Fitting a helical minibinder to a bacterial DUF86 protein

A lone phenylalanine sits among the arginines, polar residues and aliphatic side chains of a mostly helical site on a bacterial DUF86 domain-containing protein. That protein is the target, and the binder is a 69-residue miniprotein with two main helices. Every structure here is predicted, and each effect on binding is a model's judgment of the interface rather than a measurement.

The target sequence: MSTQDKDISIYFKHIKDSCNRIGRFIRGVSYSKLLGDELIQNAVIRQLEVIGEATRQIPQEVRAKYKQVNWDDIVGMRDKLVHDYIGVDLEVVWKASTTDVPILRKLILKILKEDFI

The starting binder: SLEDLLAILDRERDRFDLAFMRYQELVDRTGDEGSPPAQRLRRQLYAIFLIRRALERVVRERERREARQ

The model cannot place the starting binder on the target with confidence. Each candidate carries one or more replacements in the binder and is compared with the parent, the best design up to that point.

What does Gln24Lys, in the first helix, do? It is predicted to stabilize the complex greatly. With glutamine there is no reliable pose, whereas the lysine lies against target Arg24 and Phe25 and hydrogen-bonds to the backbone of target Arg27, in a loop. Its long stem and terminal amine plausibly suit a spot offering both an aromatic surface and exposed backbone. This candidate becomes the parent.

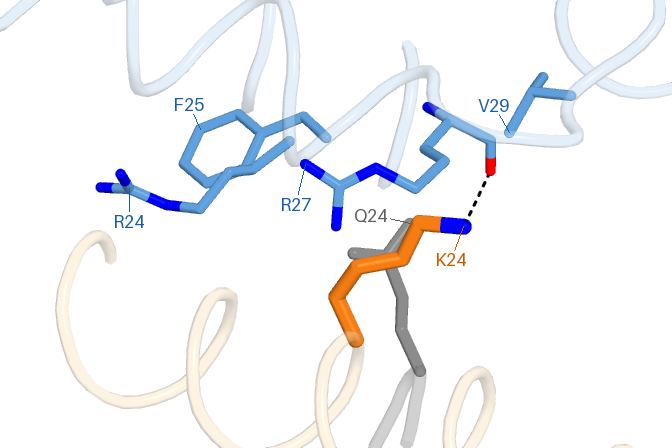
Gln24Lys near target Arg24, Phe25, Arg27 and Val29, with the old side chain gray, the new one orange and the target's residues blue. In every panel, a dashed line is a polar contact in that particular model; only those that persist from model to model count as bonds in the text.

How does Asp17Glu, also in the first helix, fare? The replacement is computed to be favorable. The aspartate forms a salt bridge with target Arg46. The glutamate instead pairs with target Arg21 and hydrogen-bonds to target Gln47, while binder Lys24 loses touch with target Arg24. The charge is the same, so the gain probably comes from the reach of an extra methylene. Glu17 is carried forward.

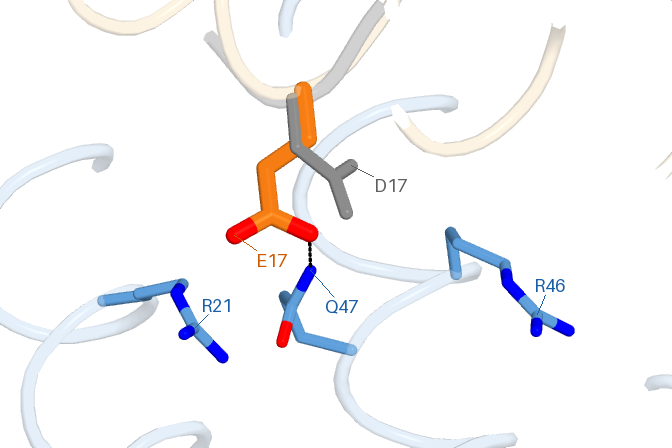
Asp17Glu with target Arg21, Arg46 and Gln47.

What follows from Arg13Asp/Met21Tyr/Arg42Trp/Arg52Asn, spread over both helices? This candidate is far less likely to bind, by the model, and has no dependable pose. In the parent, binder Arg13 rests against target Arg46 despite their like charges, and binder Met21 touches target Phe25. Binder Arg42 makes a salt bridge with target Asp37 and touches target Leu39, while binder Arg52 hydrogen-bonds to target Asn42. With so much altered at once, no single replacement can be blamed. The parent stays.

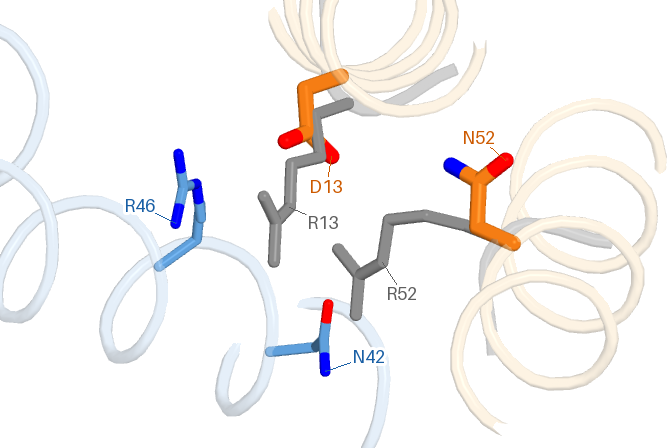
Arg13Asp and Arg52Asn, laid onto the parent's pose, with target Asn42 and Arg46.

And Phe20Trp, midway along the first helix? It is predicted to destabilize the complex severely. The phenylalanine nestles among target Phe25, Leu39, Ile40 and Ala43, and with tryptophan the model no longer settles on a pose. This hydrophobic patch seems to select for shape as well as greasiness, and the larger ring may not fit. Phe20 is kept.

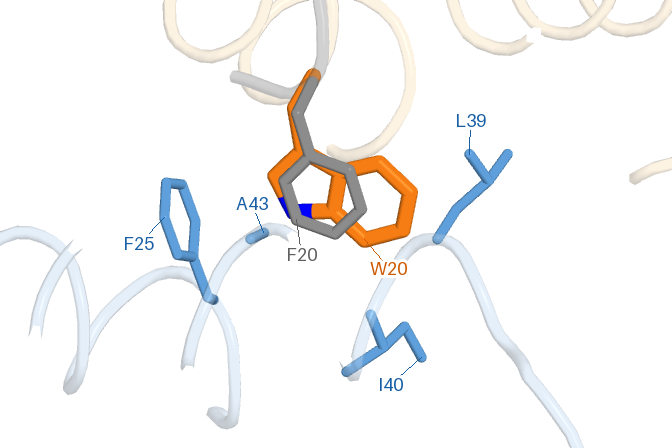
Phe20Trp with target Phe25, Leu39, Ile40 and Ala43.

What about Phe20Glu at the same position? The computed effect is strongly unfavorable. The binder takes a different pose, in which the glutamate hydrogen-bonds to target Ser32 and the ring's hydrophobic contacts are gone. A carboxylate is costly to bury among nonpolar side chains, which may explain the move. The parent is unchanged.

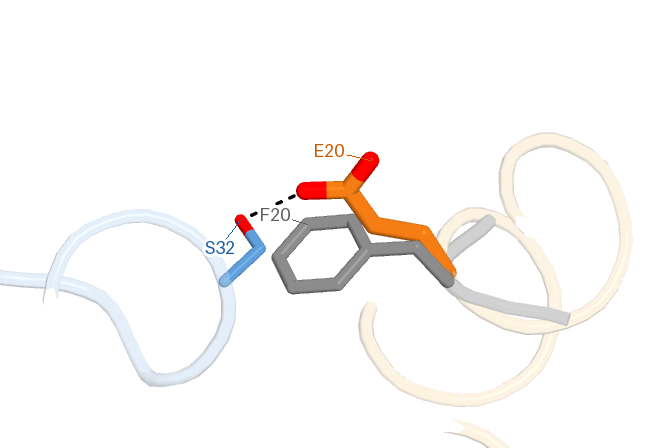
Phe20Glu with target Ser32, the old binder laid onto the new pose.

How does Arg13Leu/Tyr46Phe/Glu63Arg compare? The model rates it much less likely to bind. Binder Leu13 still touches target Arg46, now without the charge repulsion, and binder Phe46 meets target Leu39 as the tyrosine does. Position 63, late in the second helix, has no steady partner either way. These contacts do not explain the drop, and the candidate is set aside.

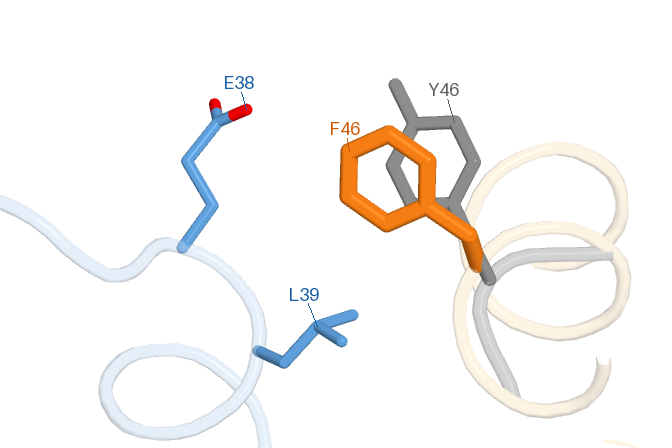
Tyr46Phe with target Glu38 and Leu39.

What happens with Phe16Asp/Phe20Ala/Lys24Arg, all along the first helix? The set is computed to be highly unfavorable, leaving no trustworthy pose. It removes the binder's Phe16 ring from target Asn42 and Ala43, strips the Phe20 ring from the hydrophobic patch, and changes the side chain that reaches the backbone of target Arg27. Losing so much nonpolar surface is a plausible cause, though the effects cannot be separated. None is adopted.

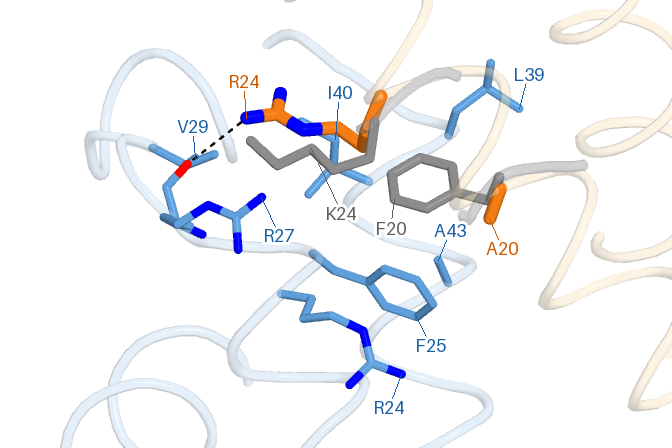
Lys24Arg and Phe20Ala with target Arg24, Phe25, Arg27, Val29, Leu39, Ile40 and Ala43.

Where does Phe16Leu/Glu17Arg/Asp28Tyr/Arg42Ile lead? A large destabilization is predicted, and the pose becomes uncertain. Binder position 17 turns positive where it has been pairing with target Arg21, and isoleucine at 42 cannot keep the salt bridge to target Asp37. The Phe16 ring goes too, along with binder Asp28, which only grazes target Arg24 and Arg27. The lost charge pairs are reasonable suspects, but neither is tested alone. The parent stands.

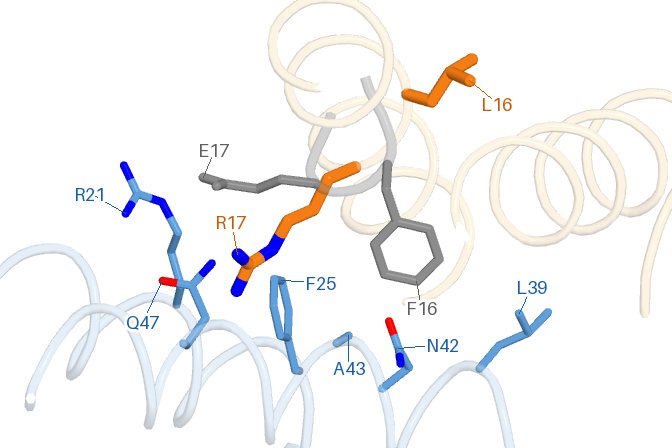
Glu17Arg and Phe16Leu, laid onto the parent's pose, with target Arg21, Phe25, Leu39, Asn42, Ala43 and Gln47.

What is the effect of Arg13Ala/Phe20Leu/Lys24Tyr? Binding becomes far less likely, by the model, which cannot place this candidate reliably. Alanine lacks the reach of binder Arg13 toward target Arg46, leucine offers the hydrophobic patch no flat ring, and tyrosine replaces the amine near the target's loop. Any of these could matter, so the result only loosely supports a preference for Phe20. The replacements are discarded.

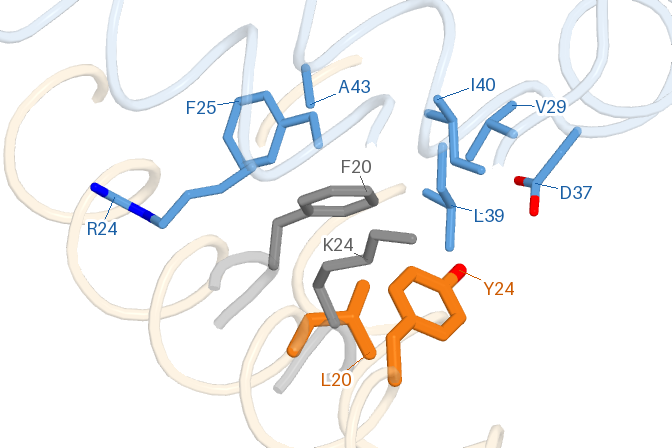
Phe20Leu and Lys24Tyr with target Arg24, Phe25, Val29, Asp37, Leu39, Ile40 and Ala43.

What does Tyr46Asp do in the second helix? It is computed to be very unfavorable. The tyrosine lies against target Leu39, which the aspartate hardly reaches. A short, charged side chain probably leaves that leucine poorly covered, and it may also be repelled by the neighboring target Glu38. Tyr46 remains.

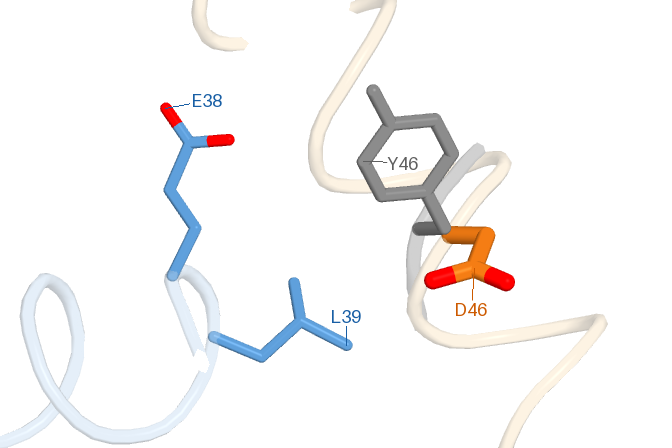
Tyr46Asp with target Glu38 and Leu39.

How about Phe49Tyr/Arg52Glu/Glu63Arg, all in the second helix? Together they are predicted to stabilize the complex. Binder Tyr49 keeps the phenylalanine's contacts with target Glu38, Leu39 and Asn42, binder Glu52 keeps a hydrogen bond to target Asn42, and position 63 still has no steady partner. Elsewhere, binder Arg53 trades a salt bridge with target Glu38 for a hydrogen bond to target Asn42, and binder Lys24 regains target Arg24. An acid at 52 may suit this arginine-rich surface, but no replacement can take the credit alone. This is the new parent.

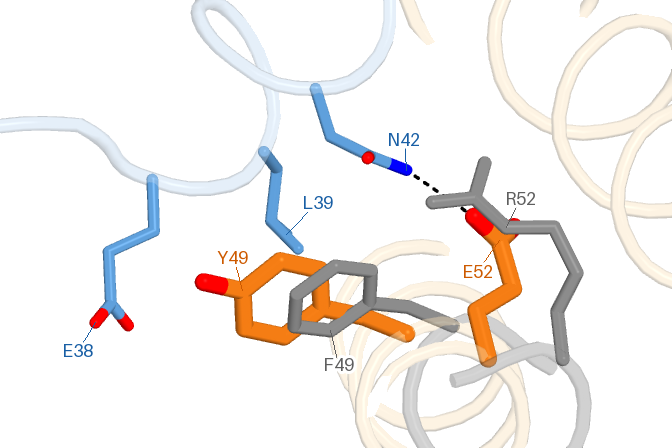
Phe49Tyr and Arg52Glu with target Glu38, Leu39 and Asn42.

What comes of Arg53Ser, in the same helix? The model finds it markedly less likely to bind. The pose shifts, and the serine hydrogen-bonds to target Arg46 in place of the arginine's partner, target Asn42. Binder Asp14 and Glu17 gain salt bridges to target Arg21 and Arg24, binder Phe16 moves from target Leu39 to Phe25, and binder Arg13 leaves target Arg46. New salt bridges evidently do not guarantee a better prediction, and the contacts give no clear cause for the loss. Arg53 is retained.

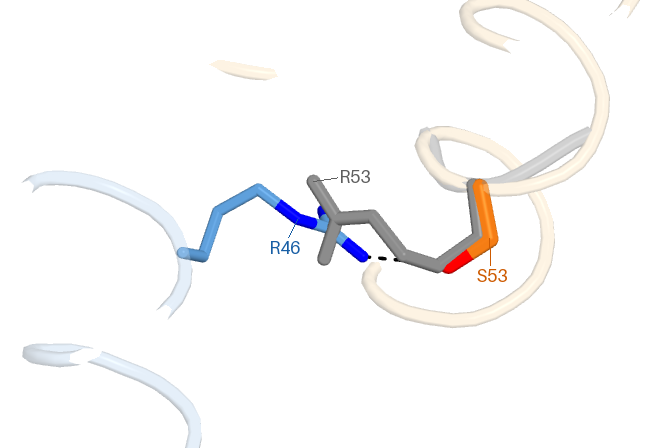
Arg53Ser with target Arg46, the old binder laid onto the new pose.

What does Arg13Leu do by itself? It is predicted to destabilize the complex substantially. The leucine gives up the arginine's contact with target Arg46 and meets target Val50 in a shifted pose. Binder Asp14 and Glu17 again gain salt bridges, but Glu17 loses its hydrogen bond to target Gln47, and binder Phe16 leaves target Leu39 and Asn42 for Phe25. In this parent, relieving the like-charge contact apparently does not pay for the rearrangement. The candidate is dropped.

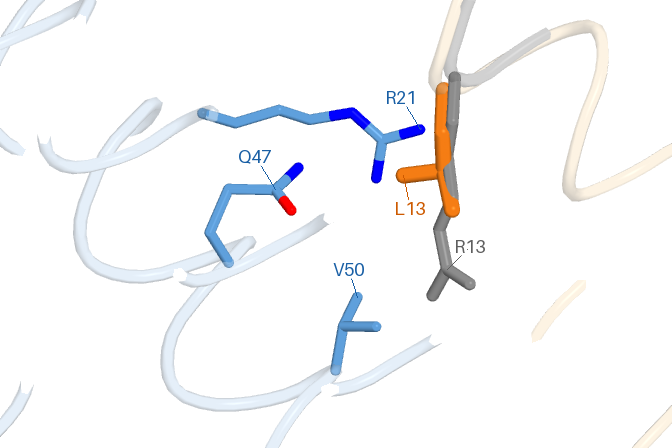
Arg13Leu with target Arg21, Gln47 and Val50, the old binder laid onto the new pose.

And Glu56Leu, farther along the second helix? The calculation makes it sharply unfavorable. The glutamate has no steady target contact, while the leucine settles against target Glu49 and Glu53, poor company for a nonpolar side chain. The pose shifts: binder Arg13 leaves target Arg46 for Ser18, Gln47 and the like-charged Arg21, and binder Phe16 loses target Leu39. A residue without a partner may thus still influence where the binder sits. Glu56 stays.

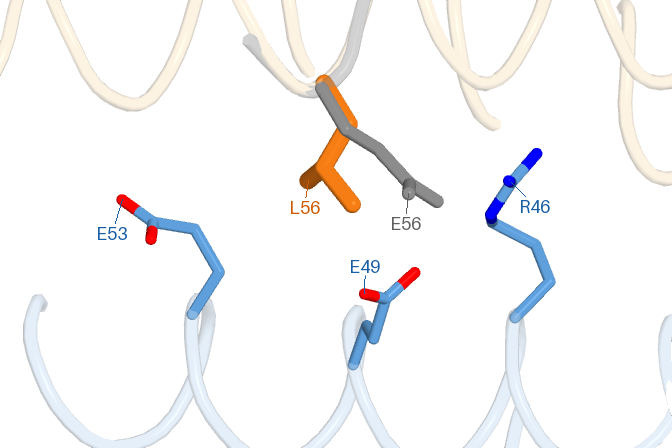
Glu56Leu with target Arg46, Glu49 and Glu53, the old binder laid onto the new pose.

How does Glu52Tyr perform? It is less likely to bind, by the model. The tyrosine keeps the hydrogen bond to target Asn42 and also leans against that residue, while binder Arg53 loses its own bond there. The added contact brings no net benefit, perhaps because a negative charge is more useful this near target Arg46. Glu52 is kept.

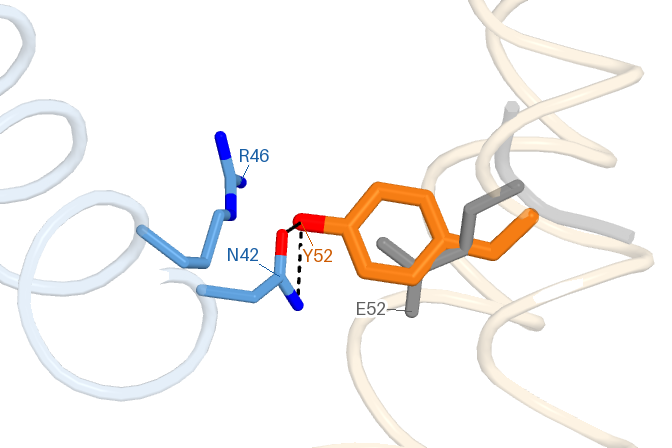
Glu52Tyr with target Asn42 and Arg46.

What about Arg53Gln? The computed effect is about neutral. Glutamine makes no steady target contact, so the arginine's hydrogen bond to target Asn42 appears dispensable. Losing that bond, or the charge, is therefore unlikely to explain the serine result, and a longer side chain may simply help preserve the pose. With no gain, the parent stays.

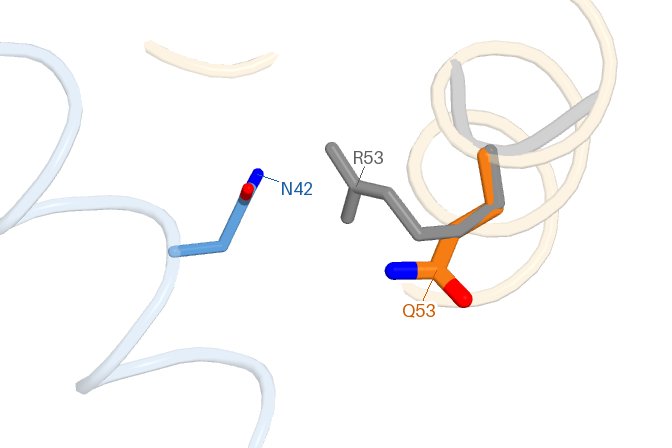
Arg53Gln with target Asn42.

What results from Leu9Phe/Asp10His/Arg13Leu/Tyr49Leu? The combination is computed to be favorable. Binder position 9, previously without a steady partner, now touches target Val50. Binder His10 rests against target His14 and hydrogen-bonds to it, where the aspartate only brushes target Arg46. Binder Leu13 leaves target Arg46 for Arg21 and Val50, and binder Leu49 exchanges the tyrosine's packing for a backbone hydrogen bond to target Arg46.

The pose shifts here too. Binder Leu6 gains target His14, Asp14 pairs with target Arg21, and Phe16 moves from target Leu39 and Asn42 to Phe25, while Glu17 loses target Gln47. This resembles the shift with Arg13Leu alone, so the added contacts early in the first helix may be what makes it worthwhile, though no variant isolates them. All four replacements are carried forward.

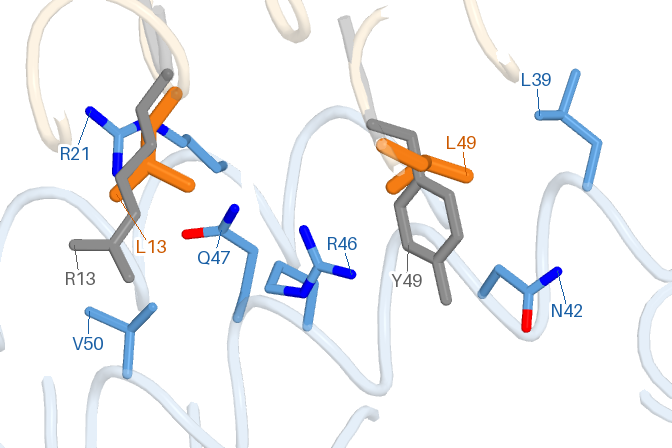
Tyr49Leu and Arg13Leu with target Arg21, Leu39, Asn42, Arg46, Gln47 and Val50, the old binder laid onto the new pose.

That candidate is the best overall, with a confidently modelled interface, and is predicted to be far more likely to bind than the start. It carries Leu9Phe/Asp10His/Arg13Leu/Asp17Glu/Gln24Lys/Phe49Leu/Arg52Glu/Glu63Arg.

The final binder: SLEDLLAIFHRELDRFELAFMRYKELVDRTGDEGSPPAQRLRRQLYAILLIERALERVVRERRRREARQ

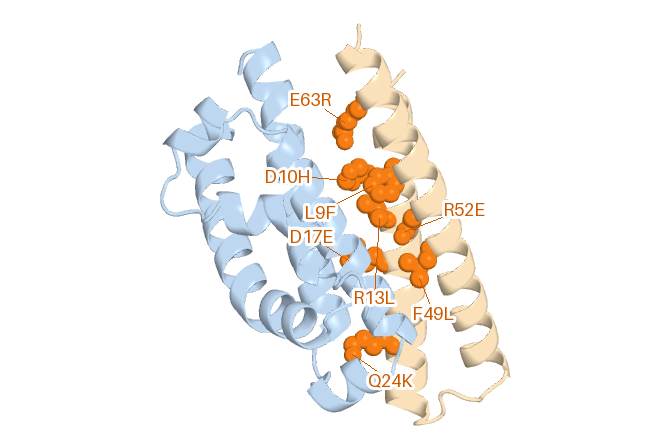
The whole final complex, with the target pale blue, the binder pale orange and the side chains that differ from the start as orange spheres.

The predictions favor a hydrophobic center, with binder Phe20 among target Phe25, Leu39, Ile40 and Ala43, Phe16 beside it, and Tyr46 covering target Leu39. They favor lysine at binder position 24, reaching the backbone of target Arg27, and glutamate at 17, which in the final model pairs with target Arg21 and Arg24. That model also pairs binder Asp14 with target Arg21, binder Glu52 with target Arg46, and binder Arg42 with target Asp37. Binder Phe9, His10 and Leu13 extend the interface over target His14 and Val50, but are favored only as a group with Leu49.

The predictions argue against tryptophan or glutamate at binder position 20, aspartate at 46, tyrosine at 52, serine at 53, leucine at 56, and leucine at 13 without supporting changes. Above all, they favor a close-fitting phenylalanine on the target's hydrophobic patch, flanked by acids that reach its arginines and a lysine that reaches its loop.